# Mutating a nanobody against a Pararhodobacter oceanensis transglycosylase

The surface covered by the starting nanobody consisted of helices and adjoining loops, where hydrophobic patches lay among acidic and basic side chains. It belonged to a transglycosylase from Pararhodobacter oceanensis, possibly represented here by a single domain.

Target sequence: MIKAMVAALMLAALAGCGGAAPAPQEEISRLYPGETLQMRVLIRQAAQELEIPEALLHRVIQRESDYRAHARNGPYWGLMQILPQTARTMGFRGEPADLLDPEINLRYAGRYLRGAWLLSDGDLDAAVMHYARGYYYVARDRCMLVATGLLDREVNRRFG

Starting nanobody: QVQLVESGGGLVQAGGSLRLSCAVSGRISIFVAMGWFRQAPGKEREFVATIRGLLGKTLYADSVKGRFTISRDTAKNMVFLQMNSLKIEDTALYYCAVAKELSSVNLISPDDYDYWGQGTQVTVSS

Structure prediction before any mutation:
Amino acid sequence: MIKAMVAALMLAALAGCGGAAPAPQEEISRLYPGETLQMRVLIRQAAQELEIPEALLHRVIQRESDYRAHARNGPYWGLMQILPQTARTMGFRGEPADLLDPEINLRYAGRYLRGAWLLSDGDLDAAVMHYARGYYYVARDRCMLVATGLLDREVNRRFG
Amino acid sequence: QVQLVESGGGLVQAGGSLRLSCAVSGRISIFVAMGWFRQAPGKEREFVATIRGLLGKTLYADSVKGRFTISRDTAKNMVFLQMNSLKIEDTALYYCAVAKELSSVNLISPDDYDYWGQGTQVTVSS
């Protein structure tokens, strides 16, 4: 009697042949144009400390300086193109030229970006716009001048 | 609050070595600066070394460059000063210090620092 051949389904046991961590060269290739590995480390840490999305920092840095820490445009300084007075509001105590150091710039301009993020209800595009345009009146009208670090008290004059 | 405790001072012959340690307690951002200063009797407190930022950039006073090495262990919140080839002129009370803000690239003035330890004595004999 004729043998019936059943086609065995070949289950390829492609147990992953090691998901090794990416090599350093592969991490370097994932950097944005103009970004160094040291810059990525600083940006990641700043995002963690400031409790903001890392992608938000990249969006602002790309818009403002394209990762050029020494960028200067009129009254704007460094990696995130901050005004010295805005940096002083965020706690900066140095000279404007110190804002060309990327760690110093990220710290104080990053605090200003944190304020923009708090006003943005989780919307990255809104945060970028608040950072670019300034947000004093938005913060004032929402009673968030203290929360964003712009003042030490609220000054909203709503009459009920 | 932030508290700093130095240790590792003592008496050592010229040419010898000591390692100072500073344990830092309290909540500190990893972007802070940590430094060592020293004060000999009758002199002003002078800058020795600082280490700052996430990347651990270091700066040394000219008088100690090549002989002293500052380092830190950020996981344990400790800063260290390795002092080699000690000279009689290195005799001083050594203080560790922490800056709350990264508001300068140099941080060589005592006024740049917000928290200080009580100091540990280093005495170098001939």
């Amino acid at each position: 009697m004729i043998k019936a051949m059943v086609a065995a389904l070949m289950l390829a046991a492609l147990a992953g042949c090691g998901g090794a961590a990416p090599a350093p060269q592969e991490e370097i290739s994932r950097l944005y144009p103009g970004e160094t590995l040291q810059m990525r480390v600083l940006i990641r840490q700043a995002a963690q400390e400031l409790e903001i999305p890392e992608a938000l920092l990249h969006r602002v840095i790309q818009r403002e300086s394209d990762y050029r820490a020494h960028a200067r445009n009129g009254p704007y300084w460094g990696l995130m193109q901050i005004l010295p007075q805005t940096a002083r509001t965020m706690g900066f105590r140095g000279e404007p030229a110190d804002l060309l150091d990327p760690e110093i710039n990220l710290r104080y301009a990053g605090r200003y970006l944190r304020g923009a993020w708090l006003l943005s209800d989780g919307d990255l595009d809104a945060a970028v716009m608040h950072y670019a345009r300034g947000y004093y009146y938005v913060a004032r009208d929402r009673c968030m001048l203290v929360a964003t670090g712009l003042l030490d008290r609220e000054v909203n004059r709503r009459f009920g | 609050q932030v508290q700093l405790v130095e240790s590792g001072g003592g008496l050592v012959q010229a040419g010898g070595s000591l390692r100072l340690s500073c344990a830092v307690s309290g909540r500190i951002s990893i972007f802070v600066a940590m430094g060592w200063f020293r004060q000999a009797p009758g002199k002003e407190r002078e800058f020795v070394a600082t280490i700052r930022g996430l990347l651990g950039k270091t700066l040394y006073a000219d008088s100690v460059k090549g002989r002293f090495t500052i380092s830190r262990d950020t996981a344990k919140n400790m800063v260290f000063l390795q002092m080699n080839s000690l000279k009689i002129e290195d005799t001083a009370l050594y203080y560790c210090a922490v800056a709350k803000e990264l508001s300068s690239v140099n941080l060589i003035s005592p006024d740049d620092y917000d928290y200080w330890g009580q100091g540990t004595q280093v005495t170098v004999s001939s």

All structures and binding outcomes were computed, not measured. Numbering runs sequentially along each chain, without an antibody scheme. Each variant was made from the incumbent, the best design so far, and compared with it.

## Val32→Ser, Glu101→Asp and Leu107→Arg

The binder's Val32 (CDR1) and Leu107 (CDR3) had no steady contact, while its Glu101 (CDR3) formed salt bridges with target Arg107 and Arg111 and touched target Arg93 and Tyr108. Modelled with the target, this variant was seemingly a stronger binder and became the incumbent.

The shorter binder Asp101 kept only the bridge to target Arg107, Ser32 stayed free, and the binder's new Arg107 grazed target Arg93. Binder Phe31 gained packing against target Leu106 and Arg107, which may have helped, though no mutation could be credited alone.

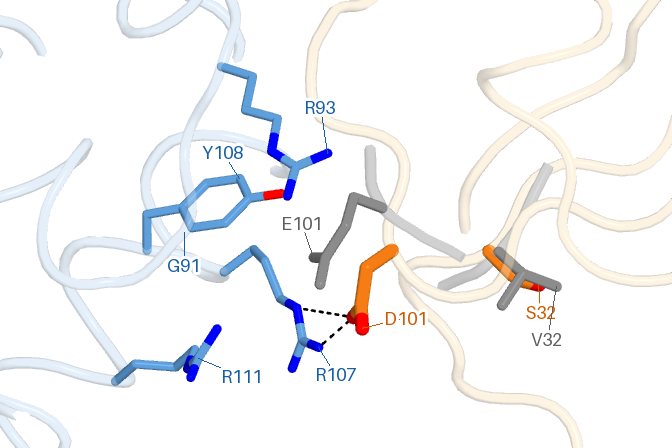
Glu101→Asp and Val32→Ser with target Arg107, Tyr108 and Arg111, showing old side chains in gray, new ones in orange and target residues in blue. Throughout, dashed lines are the polar contacts of just the one model drawn; the discussion ignores those that don't recur across predictions.

## Asn106→Ser

Binder Asn106, in CDR3, brushed target Asp98. The predicted affinity with serine roughly equalled that of the incumbent, which stayed. Serine made no steady contact, suggesting that the lost touch mattered little.

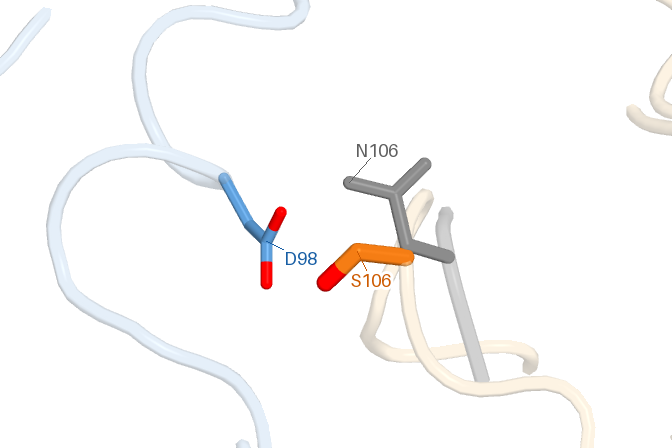
Asn106→Ser with target Asp98.

## Ile30→Asn, Phe31→Leu and Gly53→Asp

In CDR1, Ile30 lay against target Gln45 and Glu49, and Phe31 against target Ala46, Glu49, Leu106 and Arg107. CDR2's Gly53 skimmed target Glu103. Relative to the incumbent, the variant was predicted to bind far worse.

No reliable complex emerged. Reduced hydrophobic cover in CDR1, or an acid placed near target Glu103, could have been responsible.

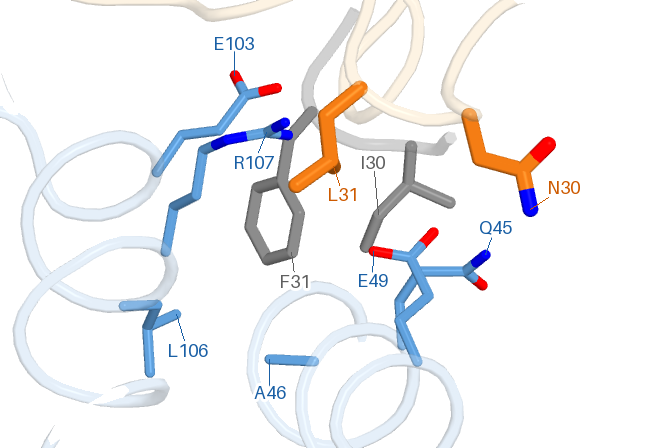
Phe31→Leu and Ile30→Asn with target Gln45, Ala46, Glu49 and Leu106.

## Ser104→Ala

CDR3's Ser104 lightly touched target Asp98 and Ile104. In the model, the alanine variant seemed no different as a binder and was not kept. Alanine grazed the same residues and target Gly94, so the hydroxyl appeared dispensable.

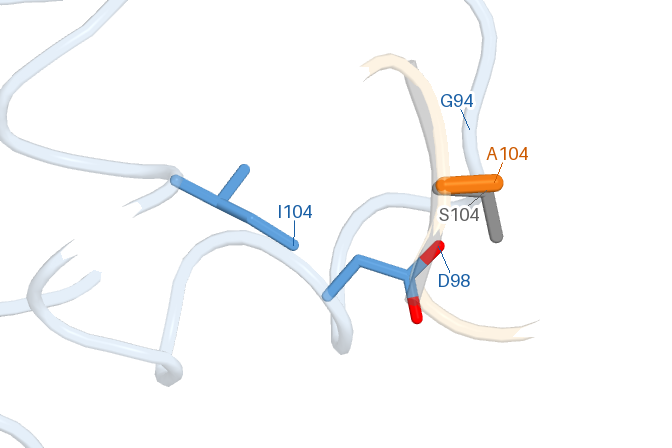
Ser104→Ala with target Gly94, Asp98 and Ile104.

## Ser29→Thr, Arg52→Lys and Leu102→Phe

CDR1's Ser29 hydrogen-bonded to target Glu49, CDR2's Arg52 paired with target Asp101, and CDR3's Leu102 made a backbone hydrogen bond to target Tyr108. The computed affinity of the variant trailed the incumbent's by a wide margin.

Its placement was too uncertain to read contacts. Lysine keeps arginine's charge but not its hydrogen-bonding geometry, and phenylalanine adds bulk; either might have disturbed the fit.

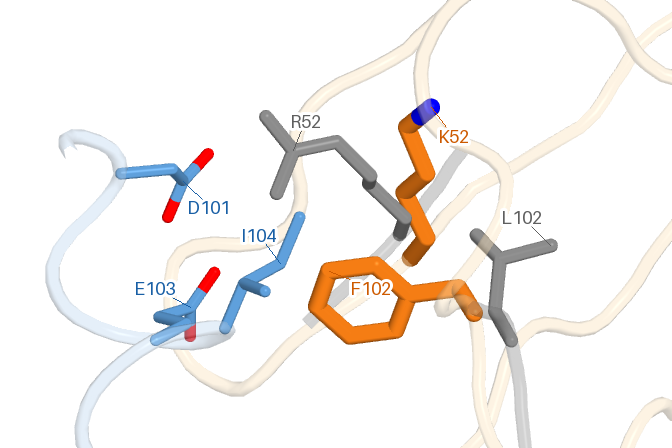
Leu102→Phe and Arg52→Lys with target Asp101, Glu103 and Ile104.

## Phe31→Asp, Leu54→Trp and Leu55→Ile

Binder Phe31 covered the patch around target Ala46 and Leu106. In CDR2, Leu54 rested on target Val41, Leu42 and Gln45, and Leu55 on target Gln38 and Glu103. By prediction, the variant probably bound worse than the incumbent.

Asp31 brought a negative charge close to target Glu49, and binder Ser29 and Ile30 lost their contacts. Trp54 spread toward target Ala46 and Arg107, while Ile55 retained only target Gln38. Repulsion and lost CDR1 packing plausibly outweighed what the indole added.

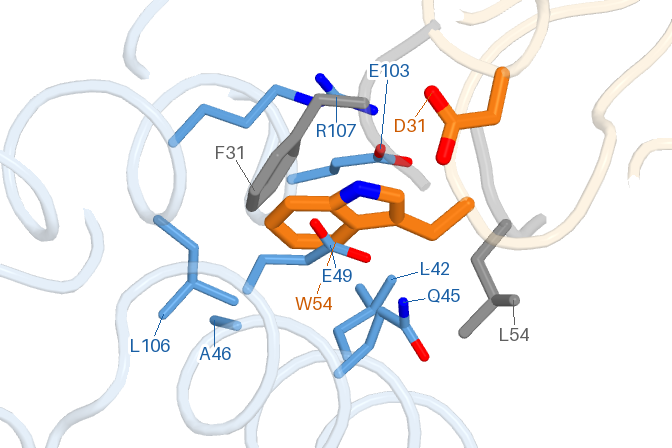
Leu54→Trp and Phe31→Asp with target Gln45, Ala46, Glu49 and Arg107.

## Gly53→Asn

The binder's Gly53 made only glancing contact with target Glu103. The modelled asparagine variant was seemingly a stronger binder, and it became the incumbent.

Asn53 had no steady contact itself. Binder Leu55 gained packing on target Val41 and binder Val105 a backbone hydrogen bond to target Asp98, while binder Ser29 and Ile30 let go. The benefit was presumably indirect, perhaps through a less flexible CDR2.

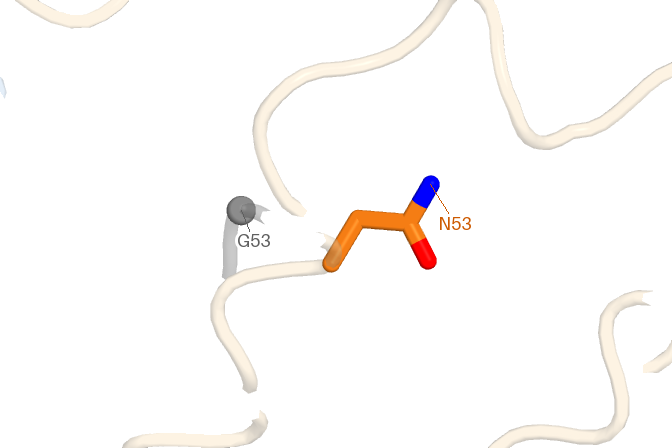
Gly53→Asn, with the old binder laid onto the new pose and no target residue close enough to draw.

## Lys57→Arg, Ala99→Gly and Asn106→Arg

CDR2's Lys57 just reached target Asp101; CDR3's Ala99 and Asn106 had no steady partners. The predicted affinity fell far short of the incumbent's.

None of the new residues engaged the target, yet binder Asp101 lost its bridge to target Arg107, and binder Leu102 its bond to target Tyr108. The flexible glycine or the bulky Arg106 may have reshaped CDR3.

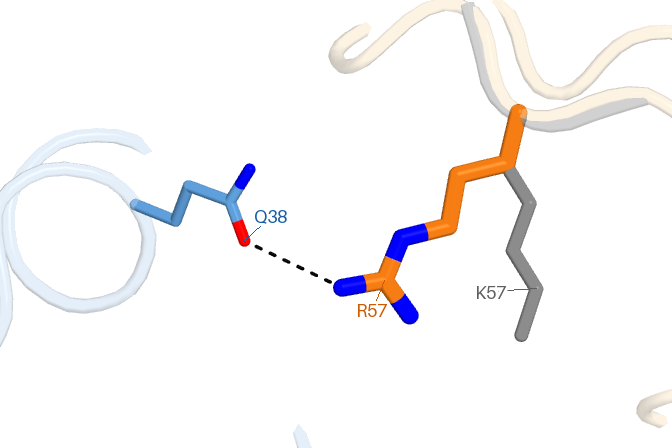
Lys57→Arg with target Gln38, the old binder laid onto the new pose.

## Lys57→Tyr, Leu102→Arg and Ser103→Ile

Binder Lys57 grazed target Asp101, and binder Leu102 leaned on target Glu103 and Ile104. CDR3's Ser103 sat against target Phe92 and Arg93, hydrogen-bonding to the latter's backbone and to target Tyr108. Against the incumbent, much worse binding was predicted.

The model found no convincing pose. Isoleucine lacks serine's hydroxyl, and Arg102 would add positive charge near target arginines, so both were plausible causes.

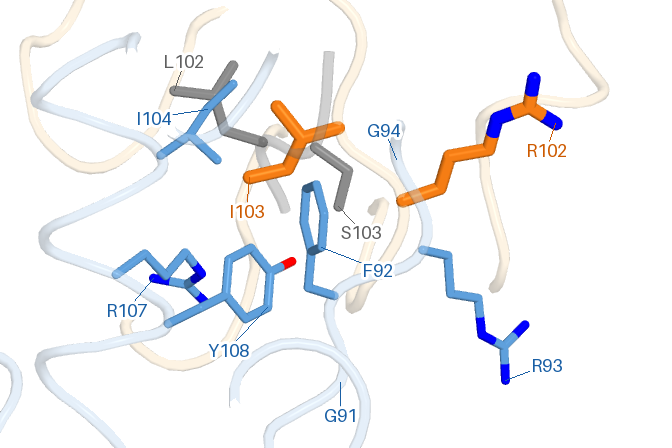
Ser103→Ile and Leu102→Arg with target Phe92, Arg93, Ile104 and Tyr108.

## Asp101→Glu, Leu102→His and Ser103→Arg

In the incumbent, binder Asp101 bridged target Arg107 and Arg111, while binder Leu102 and Ser103 both bonded to target Tyr108. Modelled in complex, the variant appeared to be a weaker binder.

The pose shifted. Glu101 kept the bridges, and His102 made extensive contact, including target Phe92, Asp98 and Tyr108, but Arg103 only skimmed the target loop. CDR2 also left target Val41. The new contacts apparently failed to replace serine's close polar fit and the earlier seating.

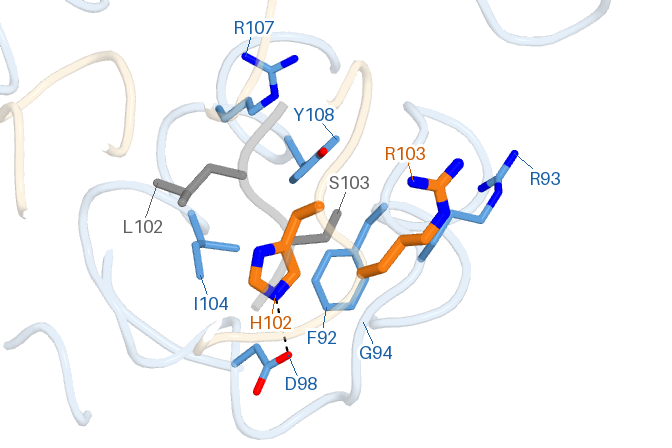
Leu102→His and Ser103→Arg with target Phe92, Arg93, Asp98 and Tyr108.

## Arg52→Tyr, Leu55→Trp and Asp101→Tyr

Binder Arg52 paired with target Asp101 and Glu103, binder Leu55 covered target Val41 and Leu42, and binder Asp101 paired with target Arg107 and Arg111. The computed affinity lay far below the incumbent's.

The nanobody docked differently, with both tyrosines against target Gln48 and Trp55 on the patch around target Ala46 and Leu106. Removing the complementary charges probably cost it its orientation.

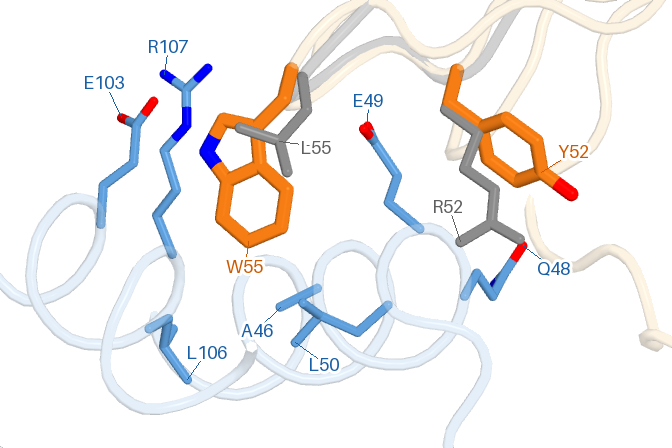
Leu55→Trp and Arg52→Tyr with target Ala46, Gln48, Glu49 and Leu106, the old binder laid onto the new pose.

## Leu54→Met, Leu55→Ser and Ser104→Gly

The CDR2 leucines shared target Val41 and Leu42, while binder Ser104 brushed target Asp98 and Ile104. Compared with the incumbent, this variant was expected to bind far worse.

No dependable pose was obtained. Serine would cover the hydrophobic patch poorly, although methionine or a loosened CDR3 could also have contributed.

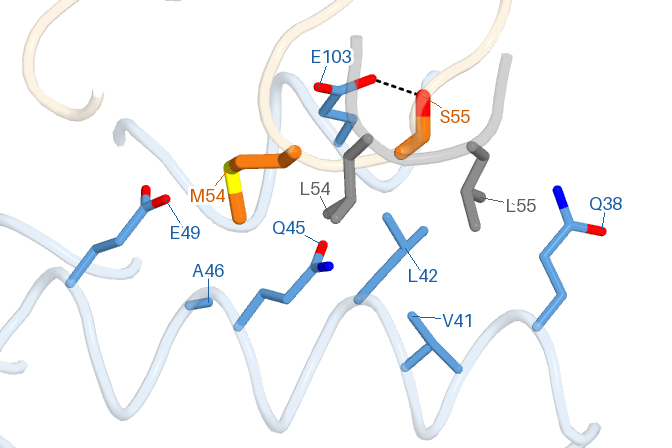
Leu54→Met and Leu55→Ser with target Gln38, Val41, Leu42 and Gln45.

## Asn106→Ser, with Asn53 present

Binder Asn106 now had no steady target contact. The modelled serine variant was seemingly no different as a binder, and the incumbent stayed. Serine found no partner either, consistent with a peripheral position.

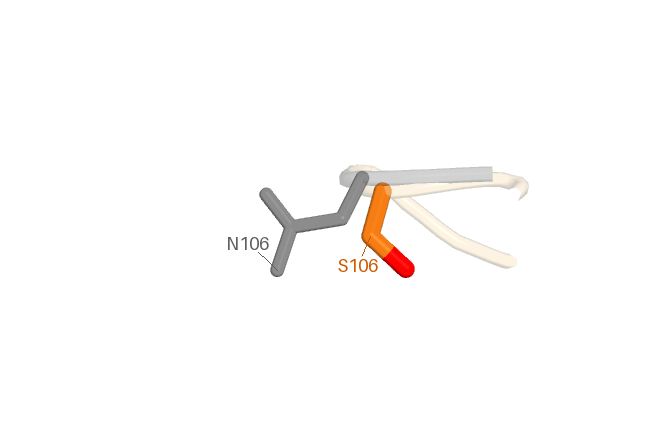
Asn106→Ser, with no target residue near enough to draw.

## Lys100→Gln, Ser104→Thr and Asn106→Ser

In CDR3, Lys100 grazed target Arg107, Ser104 grazed target Asp98 and Ile104, and Asn106 was free. The predicted affinity of this variant exceeded that of the incumbent, which it replaced.

Gln100 and Ser106 had no steady contacts, and Thr104 only light ones. Binder Ser29 and Ile30 regained their hold around target Glu49, though CDR2 left target Val41. Since Ser106 alone had been neutral, likelier explanations were removing a positive charge near target Arg107 or stiffening the loop with threonine.

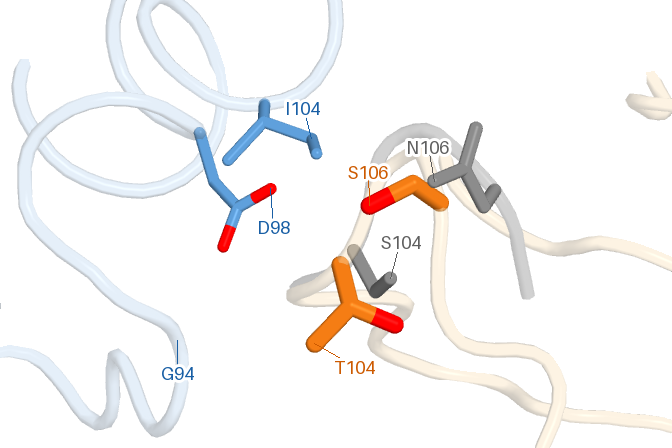
Ser104→Thr and Asn106→Ser with target Gly94, Asp98 and Ile104.

## Phe31→Leu, Leu102→Pro and Thr104→Ser

Binder Phe31 packed against target Ala46, Glu49, Leu50, Leu106 and Arg107. Binder Leu102 lightly touched target Ile104 and Tyr108, and binder Thr104 the area around target Asp98. Relative to the incumbent, predicted binding was far worse.

The complex could not be placed reliably. Leucine might have underfilled the aromatic's site, and proline might have distorted CDR3.

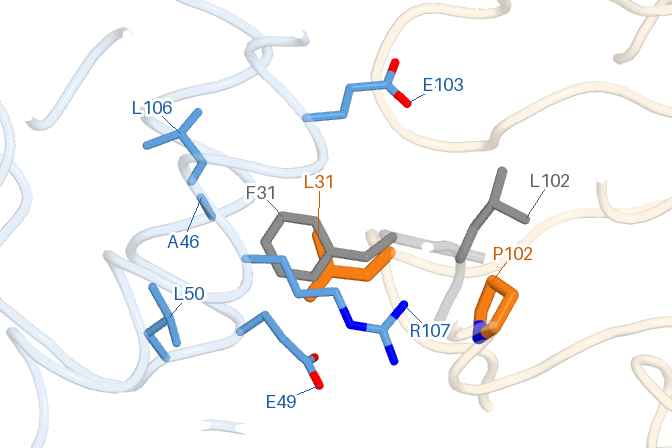
Phe31→Leu and Leu102→Pro with target Ala46, Leu50, Leu106 and Arg107.

## Leu102→Gln

Binder Leu102 had only slight contact with target Ile104 and Tyr108. As modelled, the glutamine variant was seemingly a much weaker binder.

This mutation alone left no trustworthy pose, which such light contacts did not explain. Leucine may have supported CDR3's shape, an inference consistent with the setbacks in variants carrying phenylalanine, arginine, histidine or proline there.

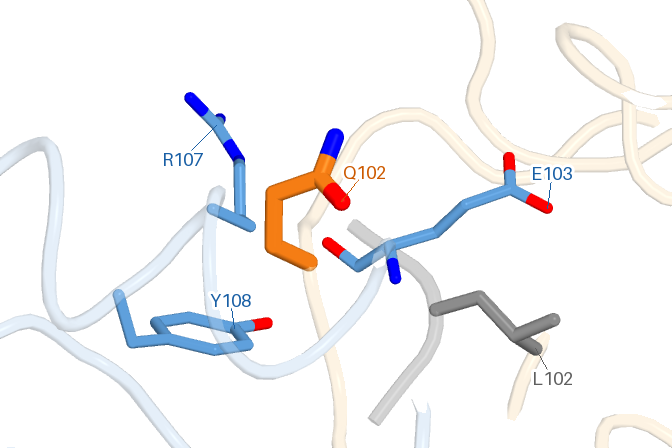
Leu102→Gln with target Glu103, Arg107 and Tyr108, the variant laid onto the earlier design's pose.

## Phe31→Tyr, Leu54→Tyr and Asp101→Glu

Binder Phe31 occupied the patch around target Leu50 and Leu106, binder Leu54 lay on target Leu42 and Gln45, and binder Asp101 bridged target Arg107 and Arg111. The computed affinity trailed the incumbent's badly.

No credible pose resulted. Glutamate had formed those bridges in earlier designs, so a buried hydroxyl at binder position 31 or crowding at 54 seemed likelier causes.

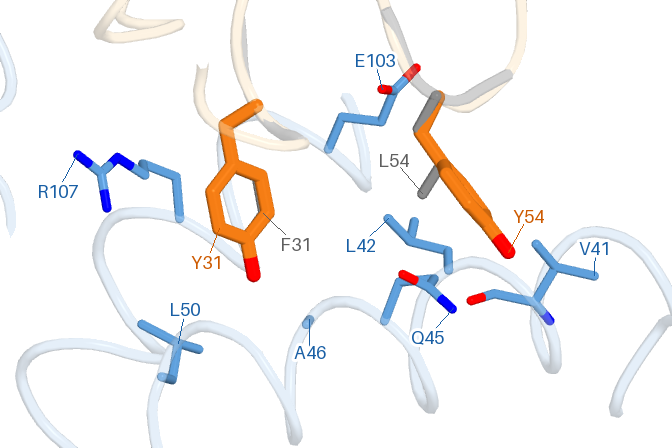
Phe31→Tyr and Leu54→Tyr with target Leu42, Ala46, Leu50 and Arg107, the variant laid onto the earlier design's pose.

## The resulting design and the target's preferences

The best design carried Val32→Ser, Gly53→Asn, Lys100→Gln, Glu101→Asp, Ser104→Thr, Asn106→Ser and Leu107→Arg. Its interface was modelled with confidence, and it was predicted to bind far better than the starting nanobody.

Final sequence: QVQLVESGGGLVQAGGSLRLSCAVSGRISIFSAMGWFRQAPGKEREFVATIRNLLGKTLYADSVKGRFTISRDTAKNMVFLQMNSLKIEDTALYYCAVAQDLSTVSRISPDDYDYWGQGTQVTVSS

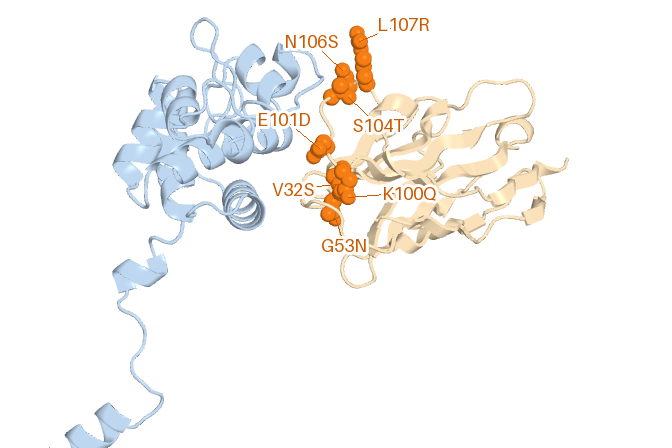
The final complex, with the target pale blue, the binder pale orange and side chains differing from the start as orange spheres.

The predictions favored hydrophobic cover on the target's helices: binder Phe31 over target Ala46, Leu50 and Leu106, binder Ile30 beside it, and binder Leu54 and Leu55 along the stretch from target Gln38 to Gln45. They also favored complementary charges, with binder Arg52 facing target Asp101 and Glu103, and binder Asp101 facing target Arg107 and Arg111. A small hydroxyl side chain suited binder position 103, against target Arg93 and Tyr108.

Most of these preferences rested on combined mutations. Only the value of binder Leu102 and Asn53 was isolated, and neither made much direct contact in the final design. Binder positions 104 and 106 tolerated modest changes. The predictions weighed against replacing binder Leu102, putting an acid near target Glu49, enlarging binder Ser103, or trading the salt bridges for aromatic bulk.